HypA from Pseudomonadota, a nickel metallochaperone that helps hydrogenases mature, offers an antibody a mixed surface. Its strands set basic Lys25 and Arg30 among acidic Glu63, Glu84 and Asp86, with the greasy side chains of Leu61 and Leu83 between them, while a neighbouring helix presents Met45 and Met49. A binder here has to cover oily patches and answer charges of both signs within a small area. Each substitution below poses the same question: does the new side chain suit the neighbours it meets? Structures and outcomes alike are computed; nothing here has been measured.

Target, HypA: MHEAHLMKDFIHKIEQIAVQEKAKKVTSVRVWLGALTNMSSAHFMEHFMQSSVGTIAEGALVETVISTDFLDKNAQNIIIDSLEVDL

The binder is an antibody Fv with two chains, VH and VL, each numbered sequentially from its own first residue.

Starting design, VH and VL: VH: QVQLQESGPGLVKPSETLSVTCTVSGGSSINRKYEYGWIRQPPGKGLEWIGSIDDSGSTNYNPSLKSRVTISVDTSKNQFSLKLSSVTAADTAVYYCARGPESVRNSNGNPLGPPFYHWGQGTLVTVSS VL: DIQMTQSPSTLSASVGDSVTITCRASQSISDNLAWYQQKPGKAPKLLIYKASYRYSGVPSRFSGSGSGTEFTLTISSLQPDDFATYYCQQYDSLSATFGQGTKLEIK

Predicted starting complex, target first:
């Protein structure tokens, strides 16, 4: 799966949740990285920081949790593990 | 917005116990867990971490203060508290509560602390007769 | 225990200058370092986490770098609002350690 596609979908999902919560800002995100994405924490962070500019998620405190479970049903995906917003 | 607010007696006599409570309000989260810390600052001096507690009640204390420190959390009240026993004039400081994300583990399996991104305004506690 | 040493202790500069503040750890802390800004009578504010990532609302003139034992905070094109005290903090363990602080004063 192309990394740019995964990142766009991830940020879109964050924006959808933020709209649903009527948030003014996303302040923190914990990201679960599937084992088959082959994405390092540093690579994810670089992509996220660039892609989030101008969005409600810009500047959020981001942490990554990297899965080693190649049999996980989400092994090829990036999942929001937790999210914090300001209203 | 998330707000952290310290409260407690501003004056404590030597040898007694200093007690501060932090109340957390505002904000919204999905599955978010935290590490809650107490940090103090004597007037004109730097920051000193006292200890932390997570949502499960697991604590970690500054070794230099450990024998005198108790930190507790009451999730039903959105509060966490500091008690520091047997105080002296050296314990006079502004006491801050703060929080950051729950611990993650590094590649060696060791738990990390947090960057503290939510802070209370601080409360001065003076130890004096 | 991980000791954090900041330098310089005090730094004088003018609006428009660029300044660098250094933080050294007594052992490797990887990139698990945060920078804080504190103004008199106020709580610290998080500026940088994971050595180099700006937290929300932090202007791009603030930048952090480093890993292991040596870290820098650089403030380019100083503004009046930037005159404050700066602290580093390691979080490579459950025990936090702060540097002693660097006071940035207007010349």
């Amino acid at each position: 799966m192309h990394e740019a596609h995964l990142m766009k979908d991830f940020i879109h999902k964050i924006e959808q949740i933020a709209v649903q919560e009527k948030a003014k800002k996303v302040t923190s995100v914990r990201v679960w990285l599937g084992a088959l994405t082959n994405m390092s924490s540093a690579h994810f962070m670089e992509h996220f920081m660039q892609s989030s500019v101008g969005t409600i998620a810009e500047g959020a405190l981001v942490e990554t949790v990297i899965s080693t479970d190649f049999l996980d049903k989400n092994a090829q995906n990036i999942i929001i593990d937790s999210l914090e917003v300001d209203l | 917005q998330v707000q952290l607010q310290e409260s407690g007696p501003g004056l404590v006599k030597p040898s007694e116990t200093l007690s501060v409570t932090c109340t957390v309000s505002g904000g919204s989260s999905i599955n978010r867990k935290y590490e809650y810390g107490w940090i103090r600052q004597p007037p004109g001096k730097g920051l000193e971490w006292i200890g932390s507690i997570d949502d499960s009640g697991s604590t970690n204390y500054n070794p230099s203060l450990k024998s005198r420190v108790t930190i507790s959390v009451d999730t039903s009240k959105n509060q966490f508290s500091l008690k520091l026993s047997s105080v002296t004039a050296a314990d006079t400081a502004v006491y801050y509560c703060a929080r950051g994300p729950e611990s993650v583990r590094n590649s060696n399996g060791n738990p990390l602390g947090p960057p503290f991104y939510h802070w209370g305004q601080g409360t001065l506690v003076t130890v004096s007769s | 225990d991980i000791q954090m040493t900041q330098s310089p202790s005090t730094l004088s500069a003018s609006v428009g200058d660029s300044v660098t503040i250094t933080c050294r750890a007594s052992q490797s802390i990887s990139d698990n370092l945060a920078w804080y800004q504190q103004k008199p009578g106020k709580a610290p504010k998080l500026l940088i986490y994971k050595a180099s990532y700006r937290y929300s609302g932090v202007p791009s003139r603030f930048s952090g770098s480093g890993s292991g034992t040596e870290f820098t905070l650089t403030i380019s094109s100083l503004q009046p609002d930037d005159f404050a005290t700066y602290y580093c903090q390691q979080y490579d363990s459950l025990s936090a350690t702060f540097g002693q602080g660097t006071k940035l004063e207007i010349k």

This starting design is the first parent. The first design carries VL Y53R/Y55T. In the parent, VL Tyr53 packs against Met45 and Met49 of the target, and VL Tyr55 against Leu61. Predicted affinity falls sharply, and the parent stays. The model no longer places either new side chain with confidence. A likely reason is the loss of two aromatic rings from an oily patch, since Arg is charged and Thr is small.

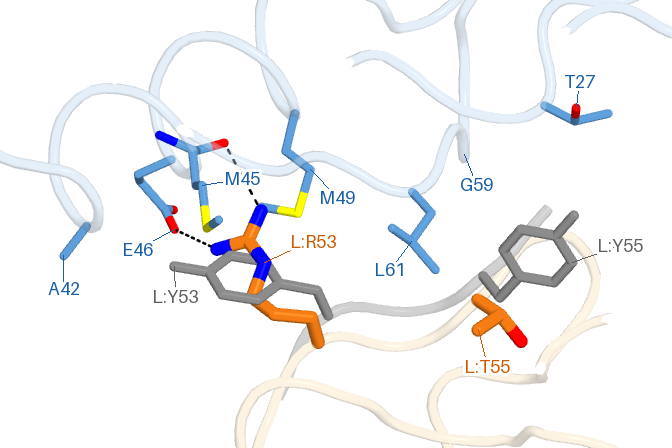
VL Y53R/Y55T near Met45, Met49 and Leu61 of the target, with the old side chains in gray, the new ones in orange and the target's residues in blue. Throughout, dashed lines are the polar contacts of just the one model drawn; the text counts only contacts that most of the models share.

Next comes VH S28D/Y34F. VH Ser28 shares a backbone-to-backbone hydrogen bond with target Val85 and touches Leu87; VH Tyr34 packs on Glu84 and hydrogen-bonds to it. The result is a large predicted loss, so the parent is unchanged, and no trustworthy contacts remain to compare. Asp probably suffers from like charge, because target Glu21 and Glu84 lie nearby, but Phe also gives up the hydroxyl of Tyr34, and the pair cannot be separated.

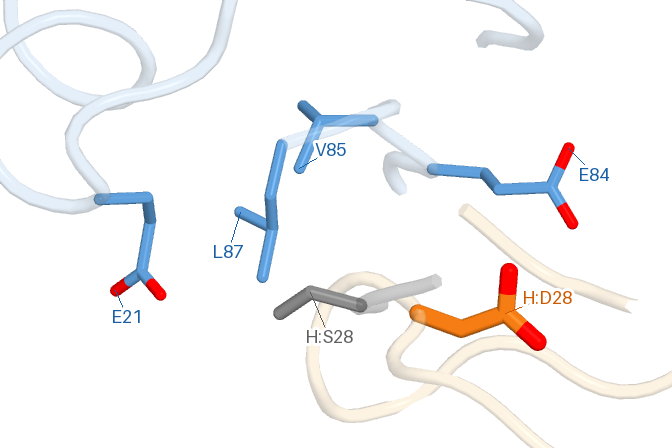
VH S28D laid onto the earlier design's pose, near Glu21, Glu84, Val85 and Leu87 of the target.

VH S29R/P115A changes one residue that packs on target Glu84 (Ser29) and one that packs on Leu61 (Pro115). Predicted affinity hardly moves, and the parent is kept. Arg29 only grazes Leu83 and Glu84, and Ala115 holds no steady contact. Elsewhere, VH Ile30 now packs on Glu21 and Leu83, and VH Tyr117 hydrogen-bonds to target Ser28. These gains may offset what is lost.

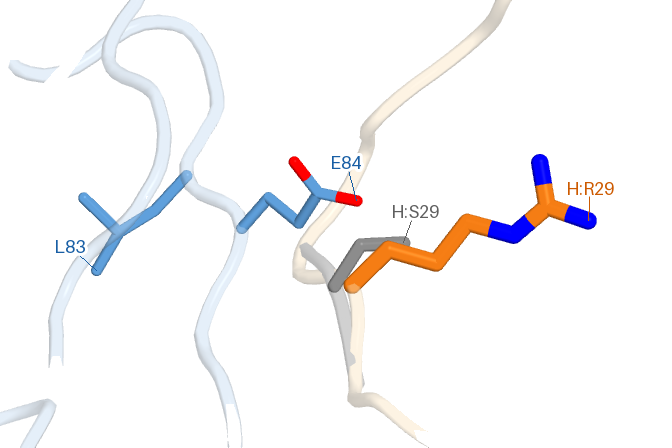
VH S29R near Leu83 and Glu84 of the target.

The design with VH R32N and VL Y53F alters both chains. VH Arg32 hydrogen-bonds to target Ser28 and Ser82 and forms a salt bridge with Glu63, though it also sits close to the like charge of Arg30. VL Tyr53 rests on Met45 and Met49. Predicted affinity drops by a wide margin; the parent remains. Neither new residue settles into a reliable position. Asn is much shorter than Arg and may not reach the same neighbours, though Phe53 could share the blame.

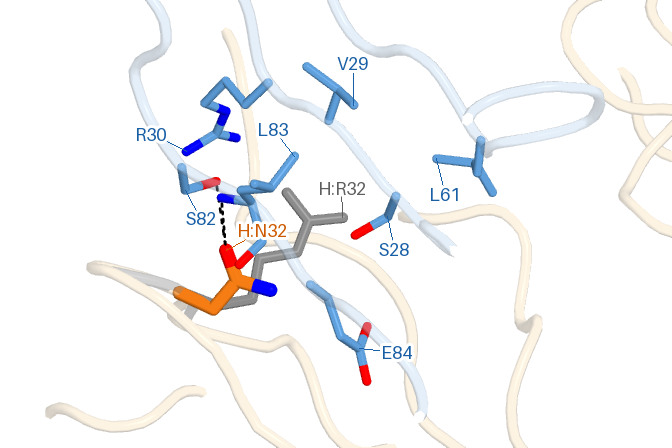
VH R32N near Ser28, Arg30, Ser82 and Glu84 of the target.

In VH N31S with VL Y49W, the first residue packs on target Ser82. The second, VL Tyr49, does more: it packs on Met45 and Leu61, and its side chain hydrogen-bonds to the backbone of Ala60 and Val62. A large fall in predicted affinity follows, and the parent stands. The modelled contacts dissolve at both positions. Trp is bulkier than Tyr and lacks its hydroxyl, which plausibly costs those hydrogen bonds, but the share due to Ser31 is unknown.

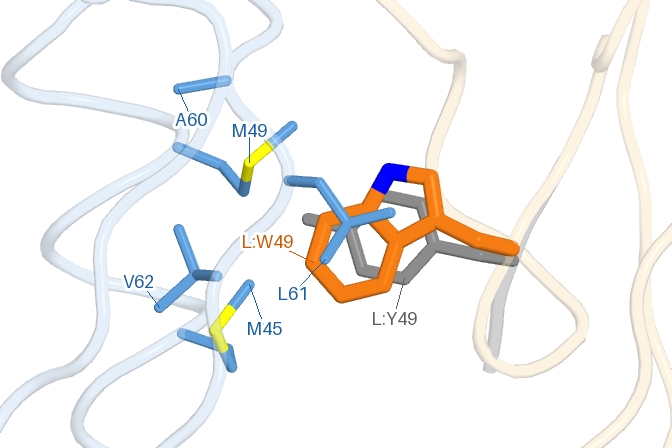
VL Y49W near Met45, Ala60, Leu61 and Val62 of the target.

VH G27E/R32W pairs a residue that merely brushes target Val85 (Gly27) with Arg32 and its contacts to Ser28, Ser82 and Glu63. The prediction is again much poorer than for the parent, which is retained, and the binding pose cannot be trusted. Glu27 would bring negative charge towards a stretch that holds Glu84 and Asp86, a probable source of repulsion. The bulky, rigid Trp may contribute as well.

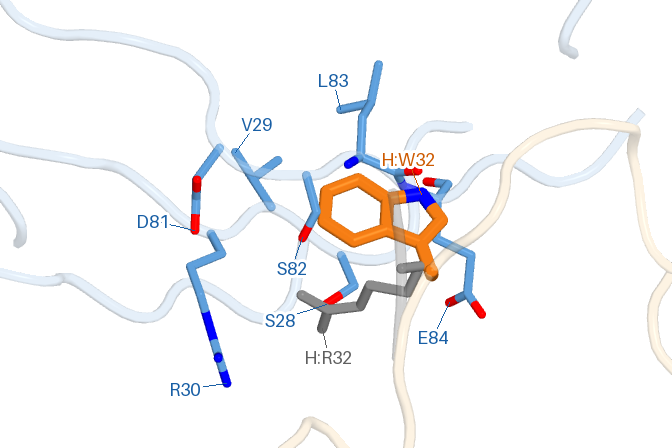
VH R32W laid onto the earlier design's pose, near Ser28, Arg30, Ser82 and Leu83 of the target.

VH P101V is joined with VL Y55K. VH Pro101 packs on target Leu61 and Glu63, and VL Tyr55 also leans on Leu61. Predicted affinity collapses, leaving the parent in place, and neither replacement has a dependable position. Lys puts a charge where an aromatic ring had covered Leu61, which is a reasonable suspect; Val, small and nonpolar like Pro, is harder to judge.

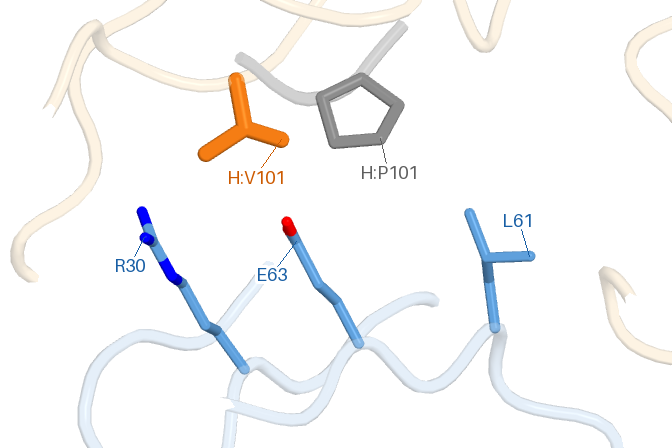
VH P101V near Arg30, Leu61 and Glu63 of the target.

With VH I30Q/Y34K, the changes fall on Ile30, which shares a backbone-to-backbone hydrogen bond with target Leu83, and on Tyr34, which packs on and hydrogen-bonds to Glu84. The outcome is a severe predicted loss, and the parent carries on. The model gives no firm placement for Gln30 or Lys34. Gln is polar where Ile is greasy, which may suit the surroundings of Leu83 poorly. Lys has the right charge for Glu84 but lacks the ring of Tyr.

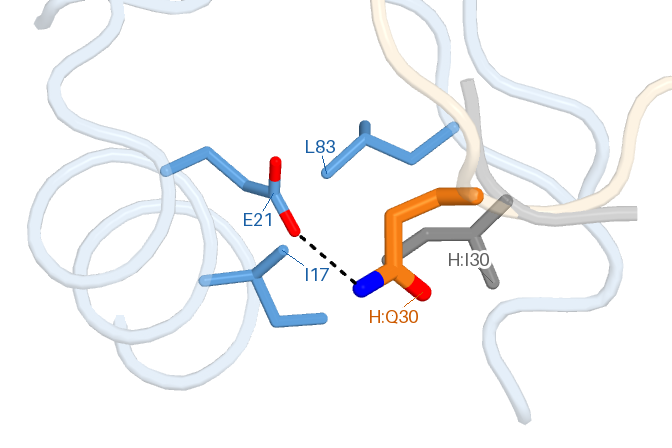
VH I30Q near Ile17, Glu21 and Leu83 of the target.

VH R32I with VL Y53F returns to two positions already described: Arg32 among Ser28, Ser82, Glu63 and Arg30, and Tyr53 over Met45 and Met49. Predicted affinity falls steeply, and the parent is not replaced. No reliable contacts survive. Ile is greasy but shorter than Arg, so reach may again be the problem, with the same uncertainty over Phe53.

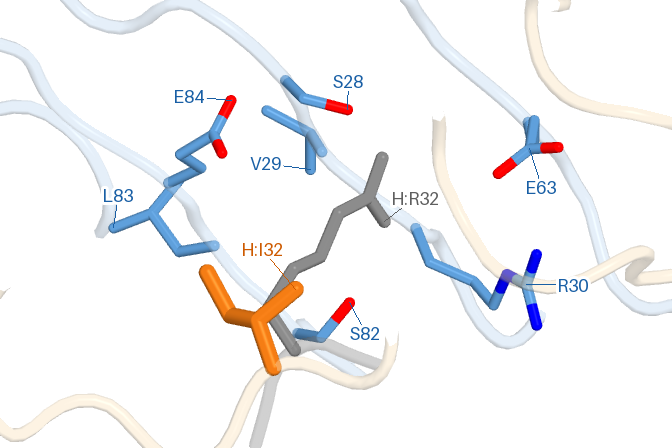
VH R32I laid onto the earlier design's pose, near Ser28, Arg30, Glu63 and Ser82 of the target.

VH S103A/V104I works in the third heavy-chain loop, where Ser103 just grazes target Arg30 and Val104 lightly touches Arg30 and Glu63. Predicted affinity rises, and both substitutions are carried forward in a new parent. Ala103 still only grazes Arg30, but Ile104 now packs on it, while VH Glu102 gives up its own packing there. The extra carbon of Ile probably helps by covering more of the long Arg side chain, although Ala103 came with it.

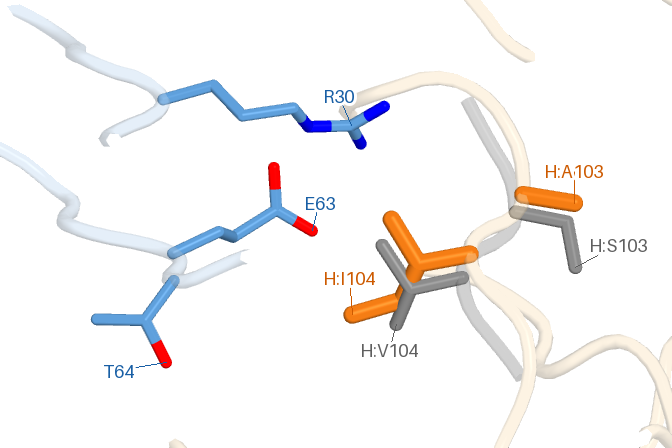
VH S103A/V104I near Arg30, Glu63 and Thr64 of the target.

On this parent, VH R32N/Y34F/I104V alters Arg32, which hydrogen-bonds to target Ser28 and Ser82 near the like charge of Arg30; Tyr34, bound to Glu84; and Ile104, packed on Arg30. The design suffers a large predicted loss, so the parent holds. All three new side chains lack a confident placement. Asn32 is short and Phe34 cannot hydrogen-bond to Glu84 through its side chain; either could matter, and the trio hides which does.

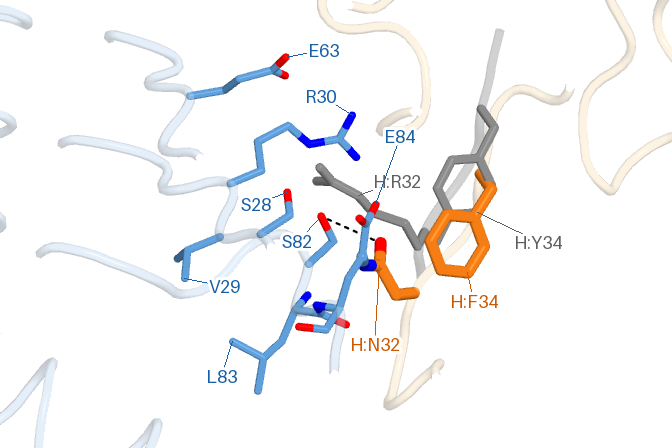
VH R32N/Y34F near Ser28, Arg30, Ser82 and Glu84 of the target.

VH I30R/R32Y changes Ile30, with its backbone-to-backbone link to target Leu83, and Arg32, with its hydrogen bonds to Ser28 and Ser82. Predicted affinity is far lower, and the parent is untouched. The interface is no longer modelled with any certainty. Arg30 places a charge where Ile was greasy, a likely penalty, while the stiff ring of Tyr32 may fit no better than Trp did.

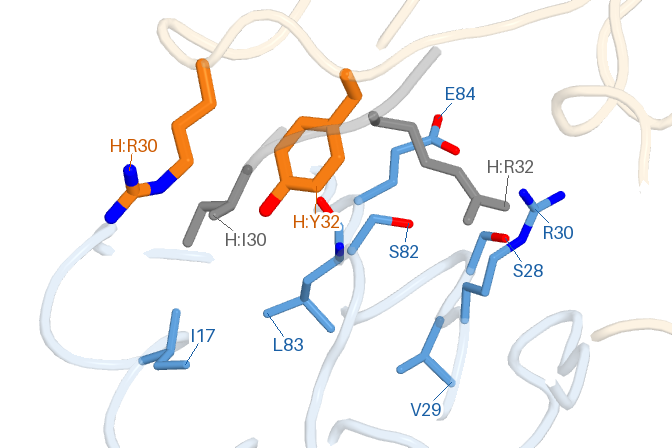
VH I30R/R32Y laid onto the earlier design's pose, near Ile17, Ser28, Ser82 and Leu83 of the target.

VH S28R/R32M takes up Ser28, which in this parent hydrogen-bonds to target Glu21, pairs with Val85 through its backbone and touches Leu87, together with Arg32 and its bonds to Ser28 and Ser82. There is a predicted gain, and the design becomes the parent with both substitutions. VH Arg28 forms a salt bridge with Glu21 and keeps its links to Val85 and Leu87. Met32 packs on Ser82, Leu83 and Glu84. Nearby, VH Asn31 now hydrogen-bonds to the backbone of Asp81, and Pro101 packs on Leu61. Opposite charge at Glu21 is the simplest explanation, but Met32 also takes a positive charge away from Arg30.

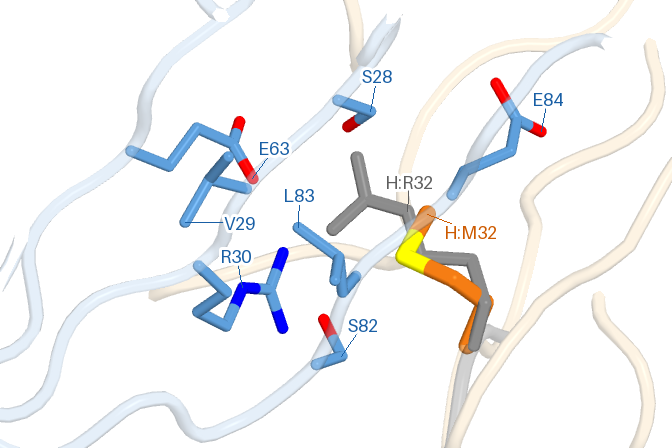
VH R32M near Ser28, Arg30, Ser82, Leu83 and Glu84 of the target.

VH M32R with VL Y53F/Y55F replaces Met32, packed on target Ser82, Leu83 and Glu84; Tyr53, on Met45 and Met49; and Tyr55, on Ala60 and Leu61. Predicted affinity falls, and the parent stays. Arg32 regains hydrogen bonds to Ser28 and Ser82 and a salt bridge with Glu63. Phe53 adds Glu46 to its contacts, Phe55 keeps only Leu61, and VL Lys50 packs on Met45. Lost are the salt bridge from VH Arg99 to Glu84 and the packing of Pro101 on Leu61. Like charge between Arg32 and target Arg30 may weigh against the design, but the two Phe residues cloud the verdict.

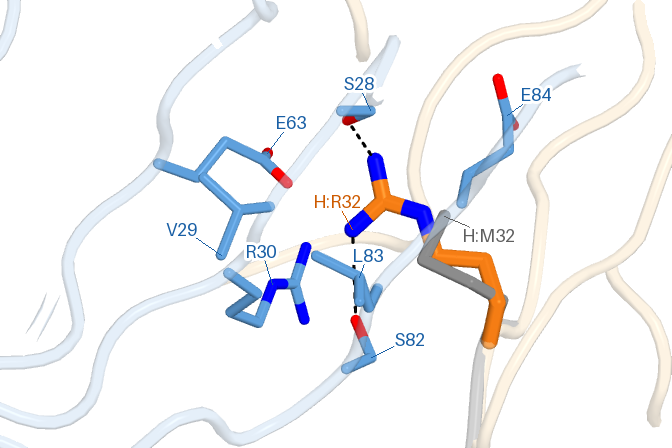
VH M32R near Ser28, Arg30, Glu63 and Ser82 of the target.

VL Y53W/Y55F leaves the heavy chain alone and alters the two tyrosines over Met45, Met49, Ala60 and Leu61. It brings a predicted loss, and the parent is kept. Trp53 holds both methionines and adds Glu46; Phe55 keeps Leu61 but drops Ala60, and VH Tyr117 no longer packs on target Ser28. These small shifts do not clearly explain the fall.

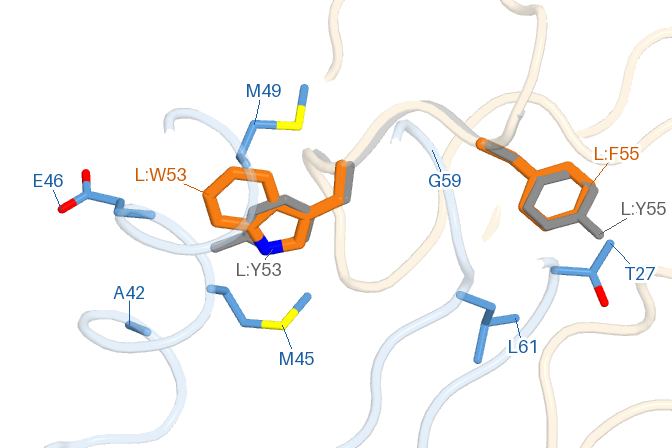
VL Y53W/Y55F near Met45, Glu46, Met49 and Leu61 of the target.

VH P111L/P115I/Y117Q alters Pro111, which has no steady contact; Pro115, which packs on target Leu61; and Tyr117, which packs on Ser28, Leu61 and Glu84 and hydrogen-bonds to Glu84. Predicted affinity rises, and all three substitutions enter the parent. Leu111 still touches nothing steadily, and Ile115 stays on Leu61. The side chain of Gln117 hydrogen-bonds to Ser28 and to the backbone of Thr27 while still packing on Leu61, and VH His118 now hydrogen-bonds to Glu84. VH Ile30 packs on Leu83 and Met32 on Ser28, whereas Ser29 and Met32 let go of Glu84. The polar amide of Gln may suit this spot, though its partners share any credit.

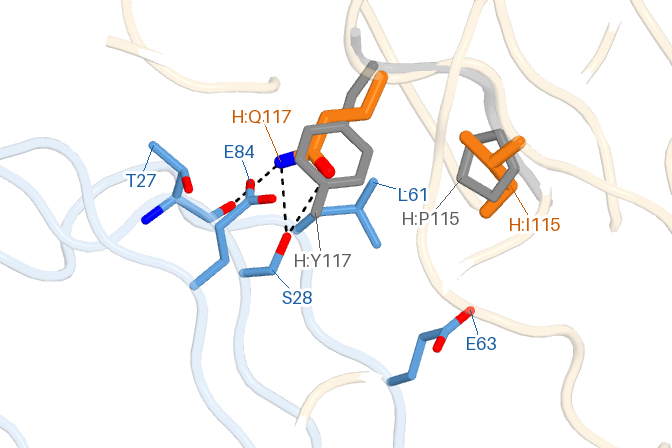
VH P115I/Y117Q near Thr27, Ser28, Leu61 and Glu84 of the target.

That last parent is the best design overall, with a large predicted gain over the start. It carries VH S28R, R32M, S103A, V104I, P111L, P115I and Y117Q, and its VL is unchanged.

Final design, VH and VL: VH: QVQLQESGPGLVKPSETLSVTCTVSGGRSINMKYEYGWIRQPPGKGLEWIGSIDDSGSTNYNPSLKSRVTISVDTSKNQFSLKLSSVTAADTAVYYCARGPEAIRNSNGNLLGPIFQHWGQGTLVTVSS VL: DIQMTQSPSTLSASVGDSVTITCRASQSISDNLAWYQQKPGKAPKLLIYKASYRYSGVPSRFSGSGSGTEFTLTISSLQPDDFATYYCQQYDSLSATFGQGTKLEIK

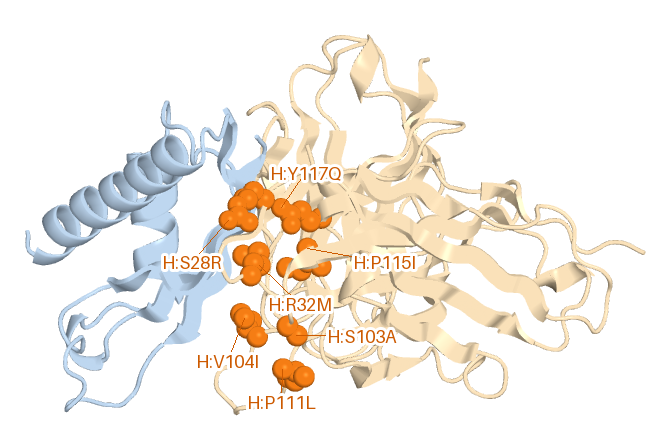
The whole final complex, with the target in pale blue, the binder in pale orange and the side chains that differ from the start shown as orange spheres.

What does this target want from a binder? The predictions favor charges that answer its own. VH position 28 does well with a basic side chain facing Glu21, whereas Asp there, and Glu at position 27, appear in designs that fail. VH Arg99 opposite Glu84 and VH Glu102 opposite Arg30 follow the same logic, though neither was varied.

Between the charges, the site favors greasy contact. VH Ile30 lies against Leu83, and both polar or charged replacements come with large predicted losses. At VH position 32, long, flexible Met features in a gain, while short Asn, branched Ile and rigid Trp and Tyr all sit in failed designs; Arg is workable but lies near Arg30. Ile at VH 104 and 115 belongs to improved designs, and Gln at VH 117 adds hydrogen bonds to Thr27 and Ser28.

On the light chain, Tyr49, Tyr53 and Tyr55 cover Met45, Met49 and Leu61, and no replacement tried there helps, not even another aromatic. VH Tyr34, bound to Glu84, is also best left alone. VH position 29 seems more forgiving. Because every design combined substitutions, these are leanings rather than proofs: match the charges, keep the oily contacts, and avoid acids near Glu21 and Glu84.